The starting design is a nanobody set against an ATP/GTP binding protein from Campylobacter, shown here as what may be a single domain.

Target sequence: MSKKFELILSENELLNLVKILPKDGVIVLKGNLASGKTTLVKQIVKFHGISEVATSPTFSVMQNYGEIYHYDIYNSGFEGILKNGLYENFFEDGLHLVEWGDENLMKLLEKFGLDYCVVEIENLDKKRKYKVSYA

Starting nanobody: EVQLVESGGGLVQPGGSLRLSCVGSGRIGGSYSRGWYRQAPGQEPEFLARIFGGGGKIYADSVKGRFTISRDLAKSTVYLQMDYLKPEDTAVYYCNAWSKFSTEEAWGQGTQVTVSS

In silico complex, binder last:
């Protein structure tokens, strides 16, 4: 039932991960500052043929590229998702990419019965380790 | 098991139209999102379009306005209407199904589209 795997990839190999990540639903991206969360989002958006270069919506909390929704809760945390009813957007069709998702967000998703994938990113000098788990 | 079968490919002149079909069978349900991709020799797969369980749609910028994804839920079929075809649209076209509930993915075997004068 639960699925987990790890990949160690250089940036030029990142398409190998993007091709196997969920095409629908919620992906929670975890990792320290400069760990490559936004880089992965950029590649996912690019893989969907979107010419606009993704940037983190750190202050606006969310932006979208059609049915790809990009969230950054670094500043507002879980409270930003709740405060404006933004959590309701997770029920919209599409692919939801959440930078800085935390335990509170994941518990909210579970409470509402929304399945999600967690990608944890760790720098390893020249490469990055991606730990992928499904919930 | 989910199985996908594409059809509708063929040879068409530039400026022409084709409609691809992708029939799903097995445990495929309305909650599956369905997509279209293409691949030319020696290239990585290119995303074209996806229709989600609730009917929302997304298109790659390169085909927006020329390609239209649609579906018939009763027939478990998804379509790609391709208009104003160009030689650079020549590729093998694949359909895809994704289940967010089972993390399962299915691909068709592909259908060749050739756009040539």
């Amino acid at each position: 039932m639960s699925k987990k795997f790890e990949l160690i990839l250089s940036e030029n190999e990142l398409l190998n991960l993007v091709k196997i990540l969920p095409k629908d639903g919620v992906i929670v991206l975890k990792g320290n500052l400069a760990s490559g969360k936004t880089t992965l989002v950029k590649q996912i958006v690019k893989f969907h043929g979107i010419s606009e270069v993704a940037t983190s919506p750190t202050f606006s909390v969310m932006q979208n590229y059609g049915e790809i929704y990009h969230y950054d809760i670094y500043n507002s945390g879980f409270e930003g998702i709740l405060k404006n009813g933004l959590y309701e957007n997770f029920f919209e069709d599409g692919l939801h990419l959440v930078e800085w998702g935390d335990e509170n967000l994941m518990k909210l998703l579970e409470k509402f019965g929304l399945d999600y994938c967690v990608v944890e990113i760790e720098n390893l000098d020249k490469k990055r380790k991606y730990k992928v788990s499904y919930a | 098991e989910v199985q996908l079968v594409e059809s509708g490919g063929g040879l068409v002149q530039p400026g022409g139209s084709l409609r691809l079909s992708c029939v799903g069978s097995g445990r495929i349900g309305g909650s599956y999102s369905r997509g279209w991709y293409r691949q030319a020799p020696g290239q990585e797969p290119e995303f074209l379009a996806r229709i989600f369980g609730g009917g929302g749609k997304i298109y790659a910028d390169s085909v927006k306005g020329r390609f239209t994804i649609s579906r018939d839920l009763a027939k478990s079929t998804v379509y790609l209407q391709m208009d104003y075809l160009k030689p650079e649209d020549t590729a093998v076209y694949y359909c895809n199904a994704w289940s967010k509930f089972s993390t399962e993915e299915a691909w068709g075997q592909g259908t060749q589209v050739t756009v040539s004068s």

Residues are numbered sequentially along each chain, without an antibody numbering scheme. Every structure and outcome here is computed, and nothing is measured.

The binder's CDR2 lies against the target loop carrying D93, while CDR1 and CDR3 meet target D24 and its neighbors. The binder's framework reaches target L15, K19 and the stretch from F47 to S51.

## G54->D + I58->S

Binder G54 hydrogen-bonds through its backbone to target D93, and binder I58 packs against target I68. What does G54->D + I58->S do?

Prediction: The variant ranks far lower, with no reliable pose. An acid beside target D93 may be repelled, and serine offers little hydrophobic surface.

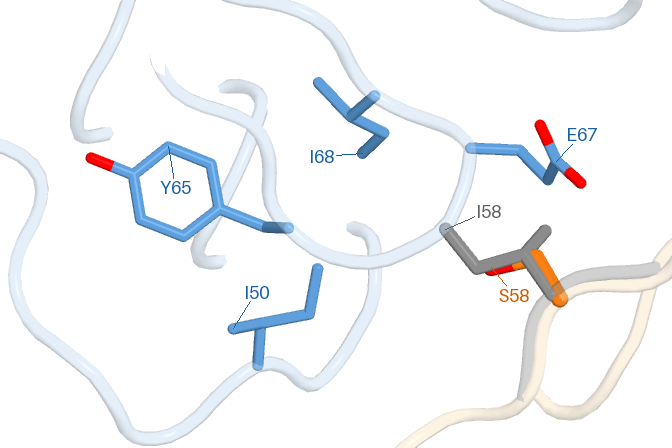
I58->S overlaid on the earlier pose near target I50, Y65, E67 and I68, with old side chains gray, new ones orange and target residues blue. Only one of the repeated predictions is pictured each time, with dashes for its possible hydrogen bonds; the text goes by what most predictions agree on, which may be fewer bonds.

## G53->D + K57->R

Binder G53 and K57 only graze target D93 and E67, respectively. How does G53->D + K57->R fare?

Prediction: The modelled interaction gets much weaker, and its geometry is uncertain. Arginine preserves the charge, so suspicion falls on the aspartate, which adds negative charge to an acidic neighborhood.

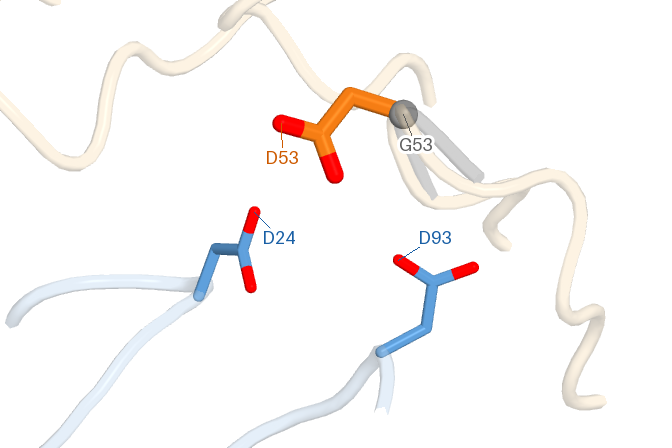
G53->D overlaid on the earlier pose near target D24 and D93.

## G55->S + G56->P

Both binder glycines make backbone hydrogen bonds to target D93. What follows from G55->S + G56->P?

Prediction: Predicted affinity falls sharply. Binder P56 rests against target E67 and D93, and binder K100 gains contacts, including a salt bridge to D93. However, both backbone bonds disappear, a likely cause of the drop. Proline has no amide hydrogen to donate.

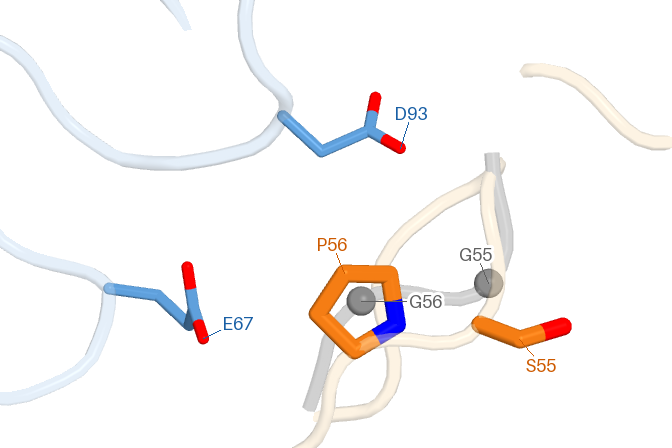
G55->S + G56->P with target E67 and D93.

## R50->W + F52->K + N96->Y

Binder R50 leans on target K23, which binder N96 just brushes. Binder F52 sits against target D24, E67, D93 and G94. What about R50->W + F52->K + N96->Y?

Prediction: The combination is computed to be highly unfavorable, leaving no clear pose. Losing the central phenyl ring or adding bulk near target K23 could be responsible.

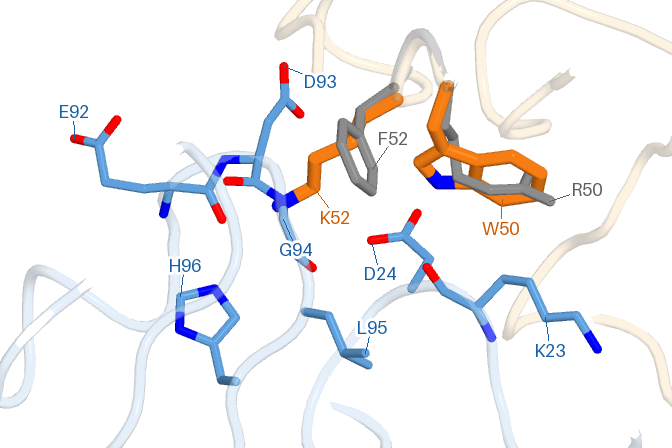
R50->W + F52->K overlaid on the earlier pose near target K23, D24 and E92 through H96.

## S33->E + R50->E + G54->Y

Binder S33, R50 and G54 contact target D24, K23 and D93, respectively. Where does S33->E + R50->E + G54->Y rank?

Prediction: Far lower, without a dependable pose. Glutamate beside target D24 plausibly causes repulsion, though the mutations cannot be separated.

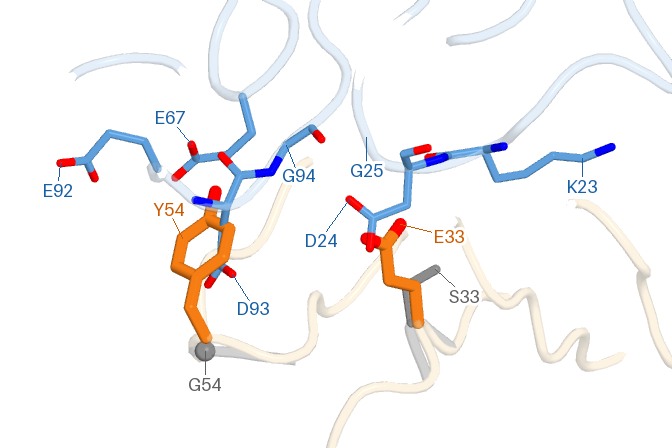
S33->E + G54->Y overlaid on the earlier pose near target K23, D24, E92 and D93.

## R50->K + G55->R + G56->K

Binder R50 touches target K23, and both glycines bond to target D93. How does the interface respond to R50->K + G55->R + G56->K?

Prediction: This is expected to be a much weaker binder, and its placement is unresolved. Positive charge seems suited to an acidic patch, but long side chains at 55 and 56 may distort the turn.

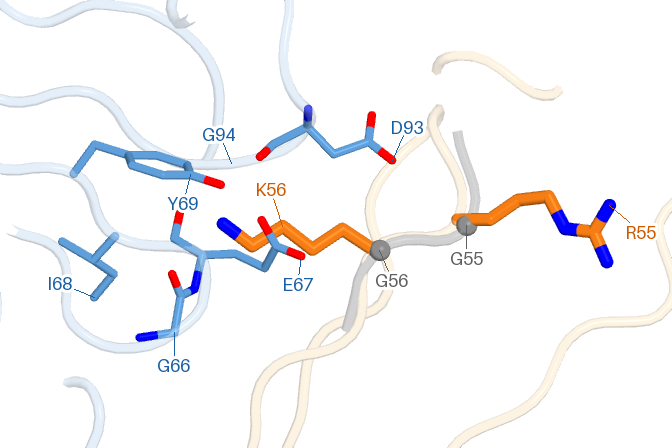
G55->R + G56->K overlaid on the earlier pose near target E67, I68 and D93.

## F52->L + G54->P

Binder F52 lies between target D24 and D93, and binder G54 bonds to D93. What is the effect of F52->L + G54->P?

Prediction: Predicted affinity drops steeply, and no trustworthy pose emerges. Leucine lacks the flat ring, and proline cannot donate a backbone hydrogen bond, so either could matter.

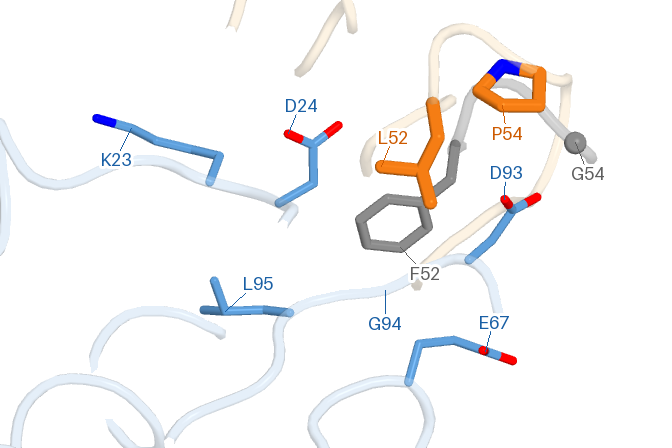
F52->L + G54->P near target D24, E67, D93 and G94.

## S33->A + G54->H + N96->V

Binder S33 touches target D24, binder G54 bonds to target D93, and binder N96 skims target K23. How does S33->A + G54->H + N96->V compare?

Prediction: It ranks far below the starting design, still the best design so far. With the pose uncertain, the contacts offer no explanation.

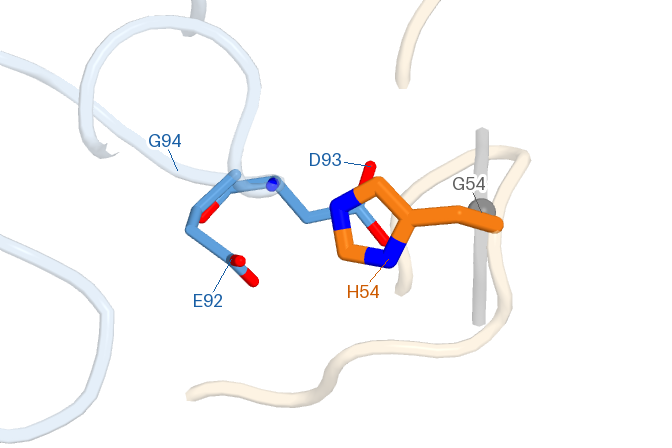
G54->H overlaid on the earlier pose near target E92, D93 and G94.

## G54->K + K57->T

Binder G54 meets target D93 through its backbone, while binder K57 lightly touches target E67. What happens with G54->K + K57->T?

Prediction: The variant ranks higher and becomes the best design so far. Binder K54 keeps the backbone bond, packs against target D93 and adds a hydrogen bond to the target F91 backbone. Binder T57 stays peripheral. Lysine's reach and charge probably suit this acidic loop, although it is not tested alone.

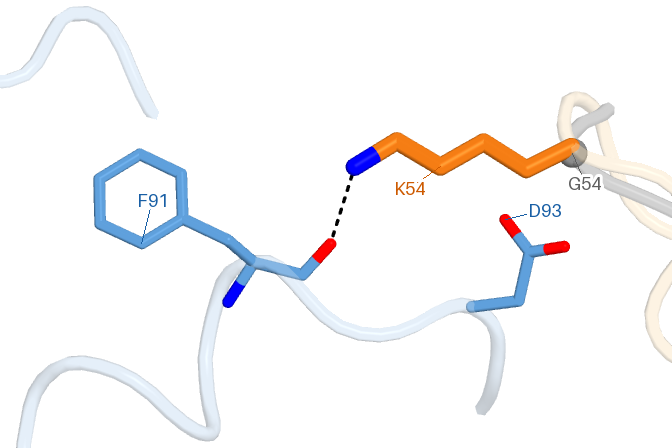
G54->K with target F91 and D93.

## F52->K + T57->G

Binder F52 contacts acidic target residues D24, E67 and D93, and binder T57 grazes E67. What does F52->K + T57->G bring?

Prediction: The modelled interaction weakens greatly, with no settled pose. Positive charge apparently cannot replace the ring's packing, though glycine may also loosen the loop.

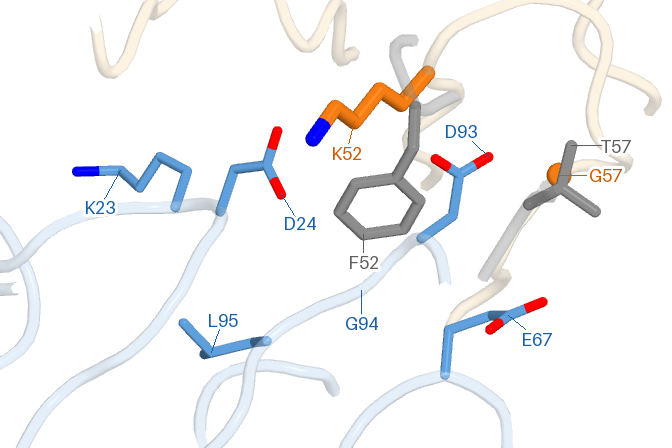
F52->K + T57->G overlaid on the earlier pose near target D24, E67, D93 and G94.

## F52->L + G56->S

Binder F52 packs against the target's D93 loop, to which binder G56 hydrogen-bonds. How does F52->L + G56->S rank?

Prediction: Far below the best design so far, with its placement in doubt. Replacing binder F52 again accompanies a large drop, suggesting that its shape matters.

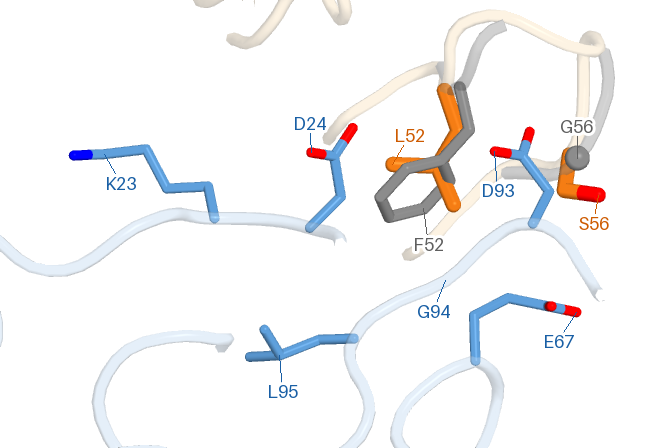
F52->L + G56->S near target D24, E67, D93 and G94.

## G56->S + W98->Y

Binder G56 bonds to target D93, and binder W98 covers target P22, K23, D24 and Y134. What comes of G56->S + W98->Y?

Prediction: Predicted affinity rises, and both mutations carry forward. Binder S56 retains the backbone bond, adds a side-chain bond to target D93 and packs against D93 and E67. Binder Y98 loses only target Y134. Binder S33 now hydrogen-bonds to target D24, and binder K100 touches D24 and G25.

A small hydroxyl plausibly suits the target aspartate, though either mutation may contribute. This also points to F52->L as the previous variant's main problem.

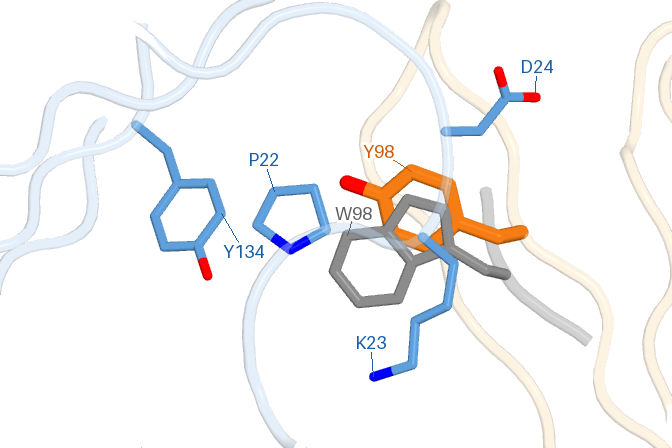
W98->Y with target P22, K23, D24 and Y134.

## F52->L + Y98->W + E105->D

Binder F52 and Y98 both touch target D24, while binder E105 forms a salt bridge with target K23. What results from F52->L + Y98->W + E105->D?

Prediction: The set is computed to be strongly unfavorable. Binder L52 loses target E67, and binder D105 keeps the bridge but loses its packing. Binder W98 and S33 both lose target D24. Thinner packing probably outweighs the gains elsewhere, including a bond from binder G53 to D24.

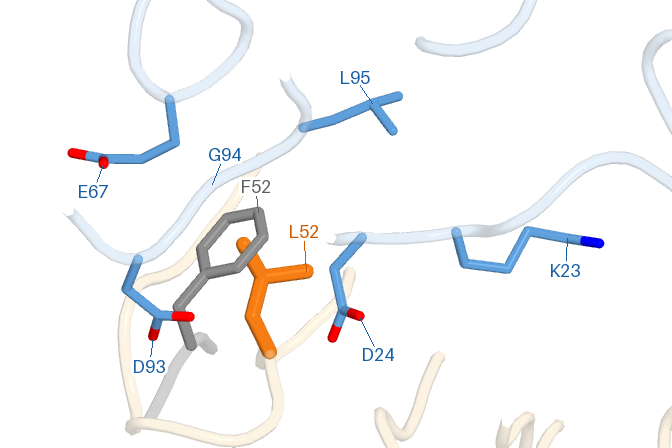
F52->L with target D24, E67, D93 and G94.

## S33->N + G53->D

Binder S33 packs against and bonds to target D24, and binder G53 skims target D93. How does S33->N + G53->D do?

Prediction: A much weaker binder is expected. Binder N33 keeps the hydrogen bond but not the packing, and binder D53 lands close to target D24. Like-charge repulsion would fit both variants containing G53->D.

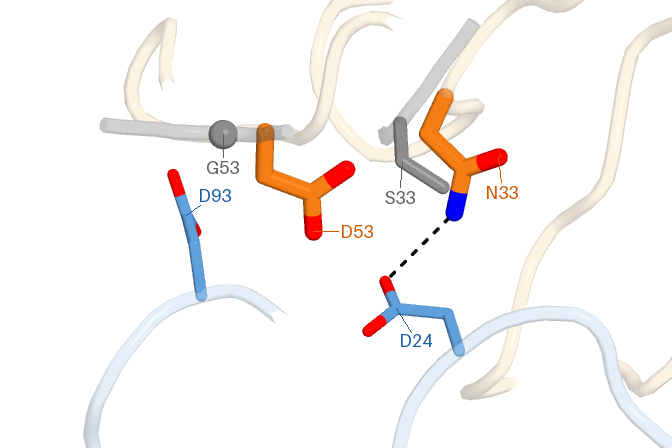
S33->N + G53->D with target D24 and D93.

## R50->N + I58->F + K100->F

Binder R50 touches target K23, binder I58 meets target I68, and binder K100 lies against target D24 and G25. Where does R50->N + I58->F + K100->F lead?

Prediction: It ranks far lower and adopts a different pose. Binder N50 meets target F112, binder F58 meets target F91 and L114, and binder F100 meets target L82, Y87, L108 and F112. The added rings may favor this hydrophobic surface at the original site's expense.

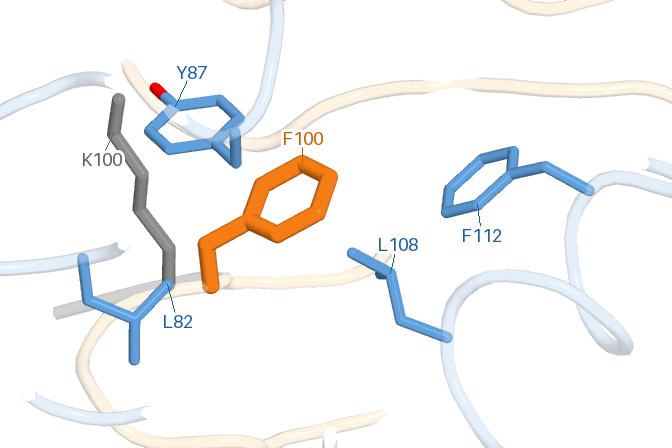
K100->F with target L82, Y87, L108 and F112, the old binder overlaid on the new pose.

## G30->S + I58->L + K100->R

Binder G30 has no persistent target contact. Binder I58 touches target I68, and binder K100 touches target D24 and G25. What does G30->S + I58->L + K100->R change?

Prediction: The modelled interaction gets stronger, making this the best design so far. Binder L58 packs against target H48 and E67 as well as I68. Binder R100 keeps lysine's contacts and hydrogen-bonds to the backbone of target F90 and E92, as its guanidinium group is well suited to do. Binder S30 makes no steady contact, so the other mutations likely account for the gain.

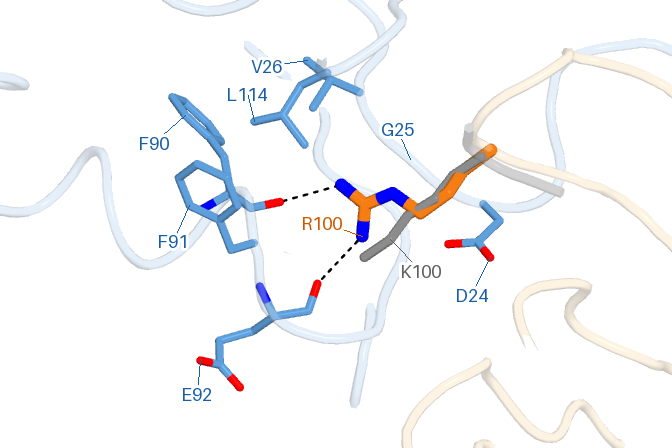
K100->R with target D24, G25, F90 and E92.

## S102->T + T103->V

Binder S102 brushes target D115, and binder T103 rests on target Y134. What is the result of S102->T + T103->V?

Prediction: Predicted affinity falls. Binder V103 still meets target Y134, but binder T102 has no lasting contact, and binder R100 loses its bond to target E92. The mutations may shift CDR3 enough to disturb that bond.

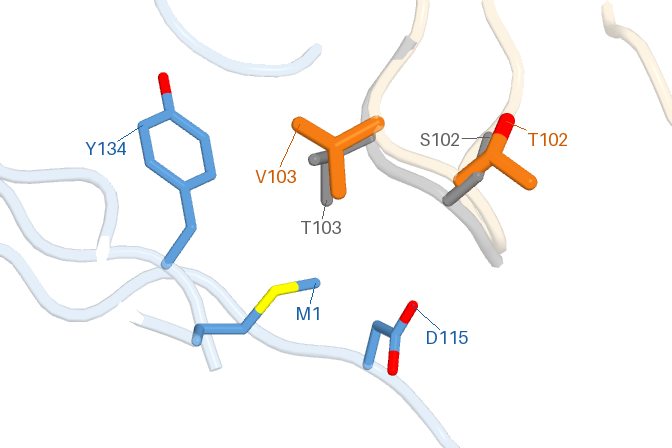
S102->T + T103->V with target M1, D115 and Y134.

## What the predictions favor

The best design overall carries G30->S + G54->K + G56->S + K57->T + I58->L + W98->Y + K100->R. It ranks far above the start, with a confidently modelled interface.

Final nanobody: EVQLVESGGGLVQPGGSLRLSCVGSGRIGSSYSRGWYRQAPGQEPEFLARIFGKGSTLYADSVKGRFTISRDLAKSTVYLQMDYLKPEDTAVYYCNAYSRFSTEEAWGQGTQVTVSS

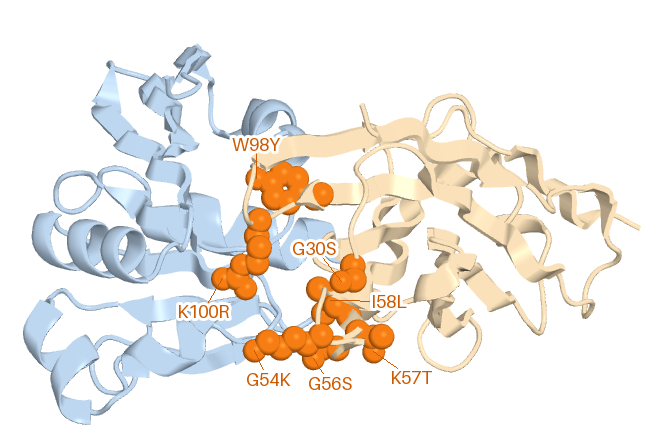
The final complex, with the target pale blue, the binder pale orange and side chains that differ from the start as orange spheres.

The predictions favor hydrogen-bond donors around target D93: the backbone of binder residues 54 to 56, lysine at 54 and serine at 56. Binder R100 reaches the backbone of the same target loop. Packing comes from binder F52, an aliphatic residue such as leucine at 58, and tyrosine at 98.

Binder S33 bonds to target D24, and binder R50 and E105 meet target K23. The binder's framework contacts, including E44 with target K19 and D61 with target G49 and S51, persist but are untested.

The predictions argue against acids near target D24 or D93, proline in the CDR2 turn, long side chains at binder 55 and 56, and added rings at 58 and 100. Every variant replacing binder S33, R50, F52 or G55 ranks far lower. Because mutations always come in groups, these preferences remain inferences.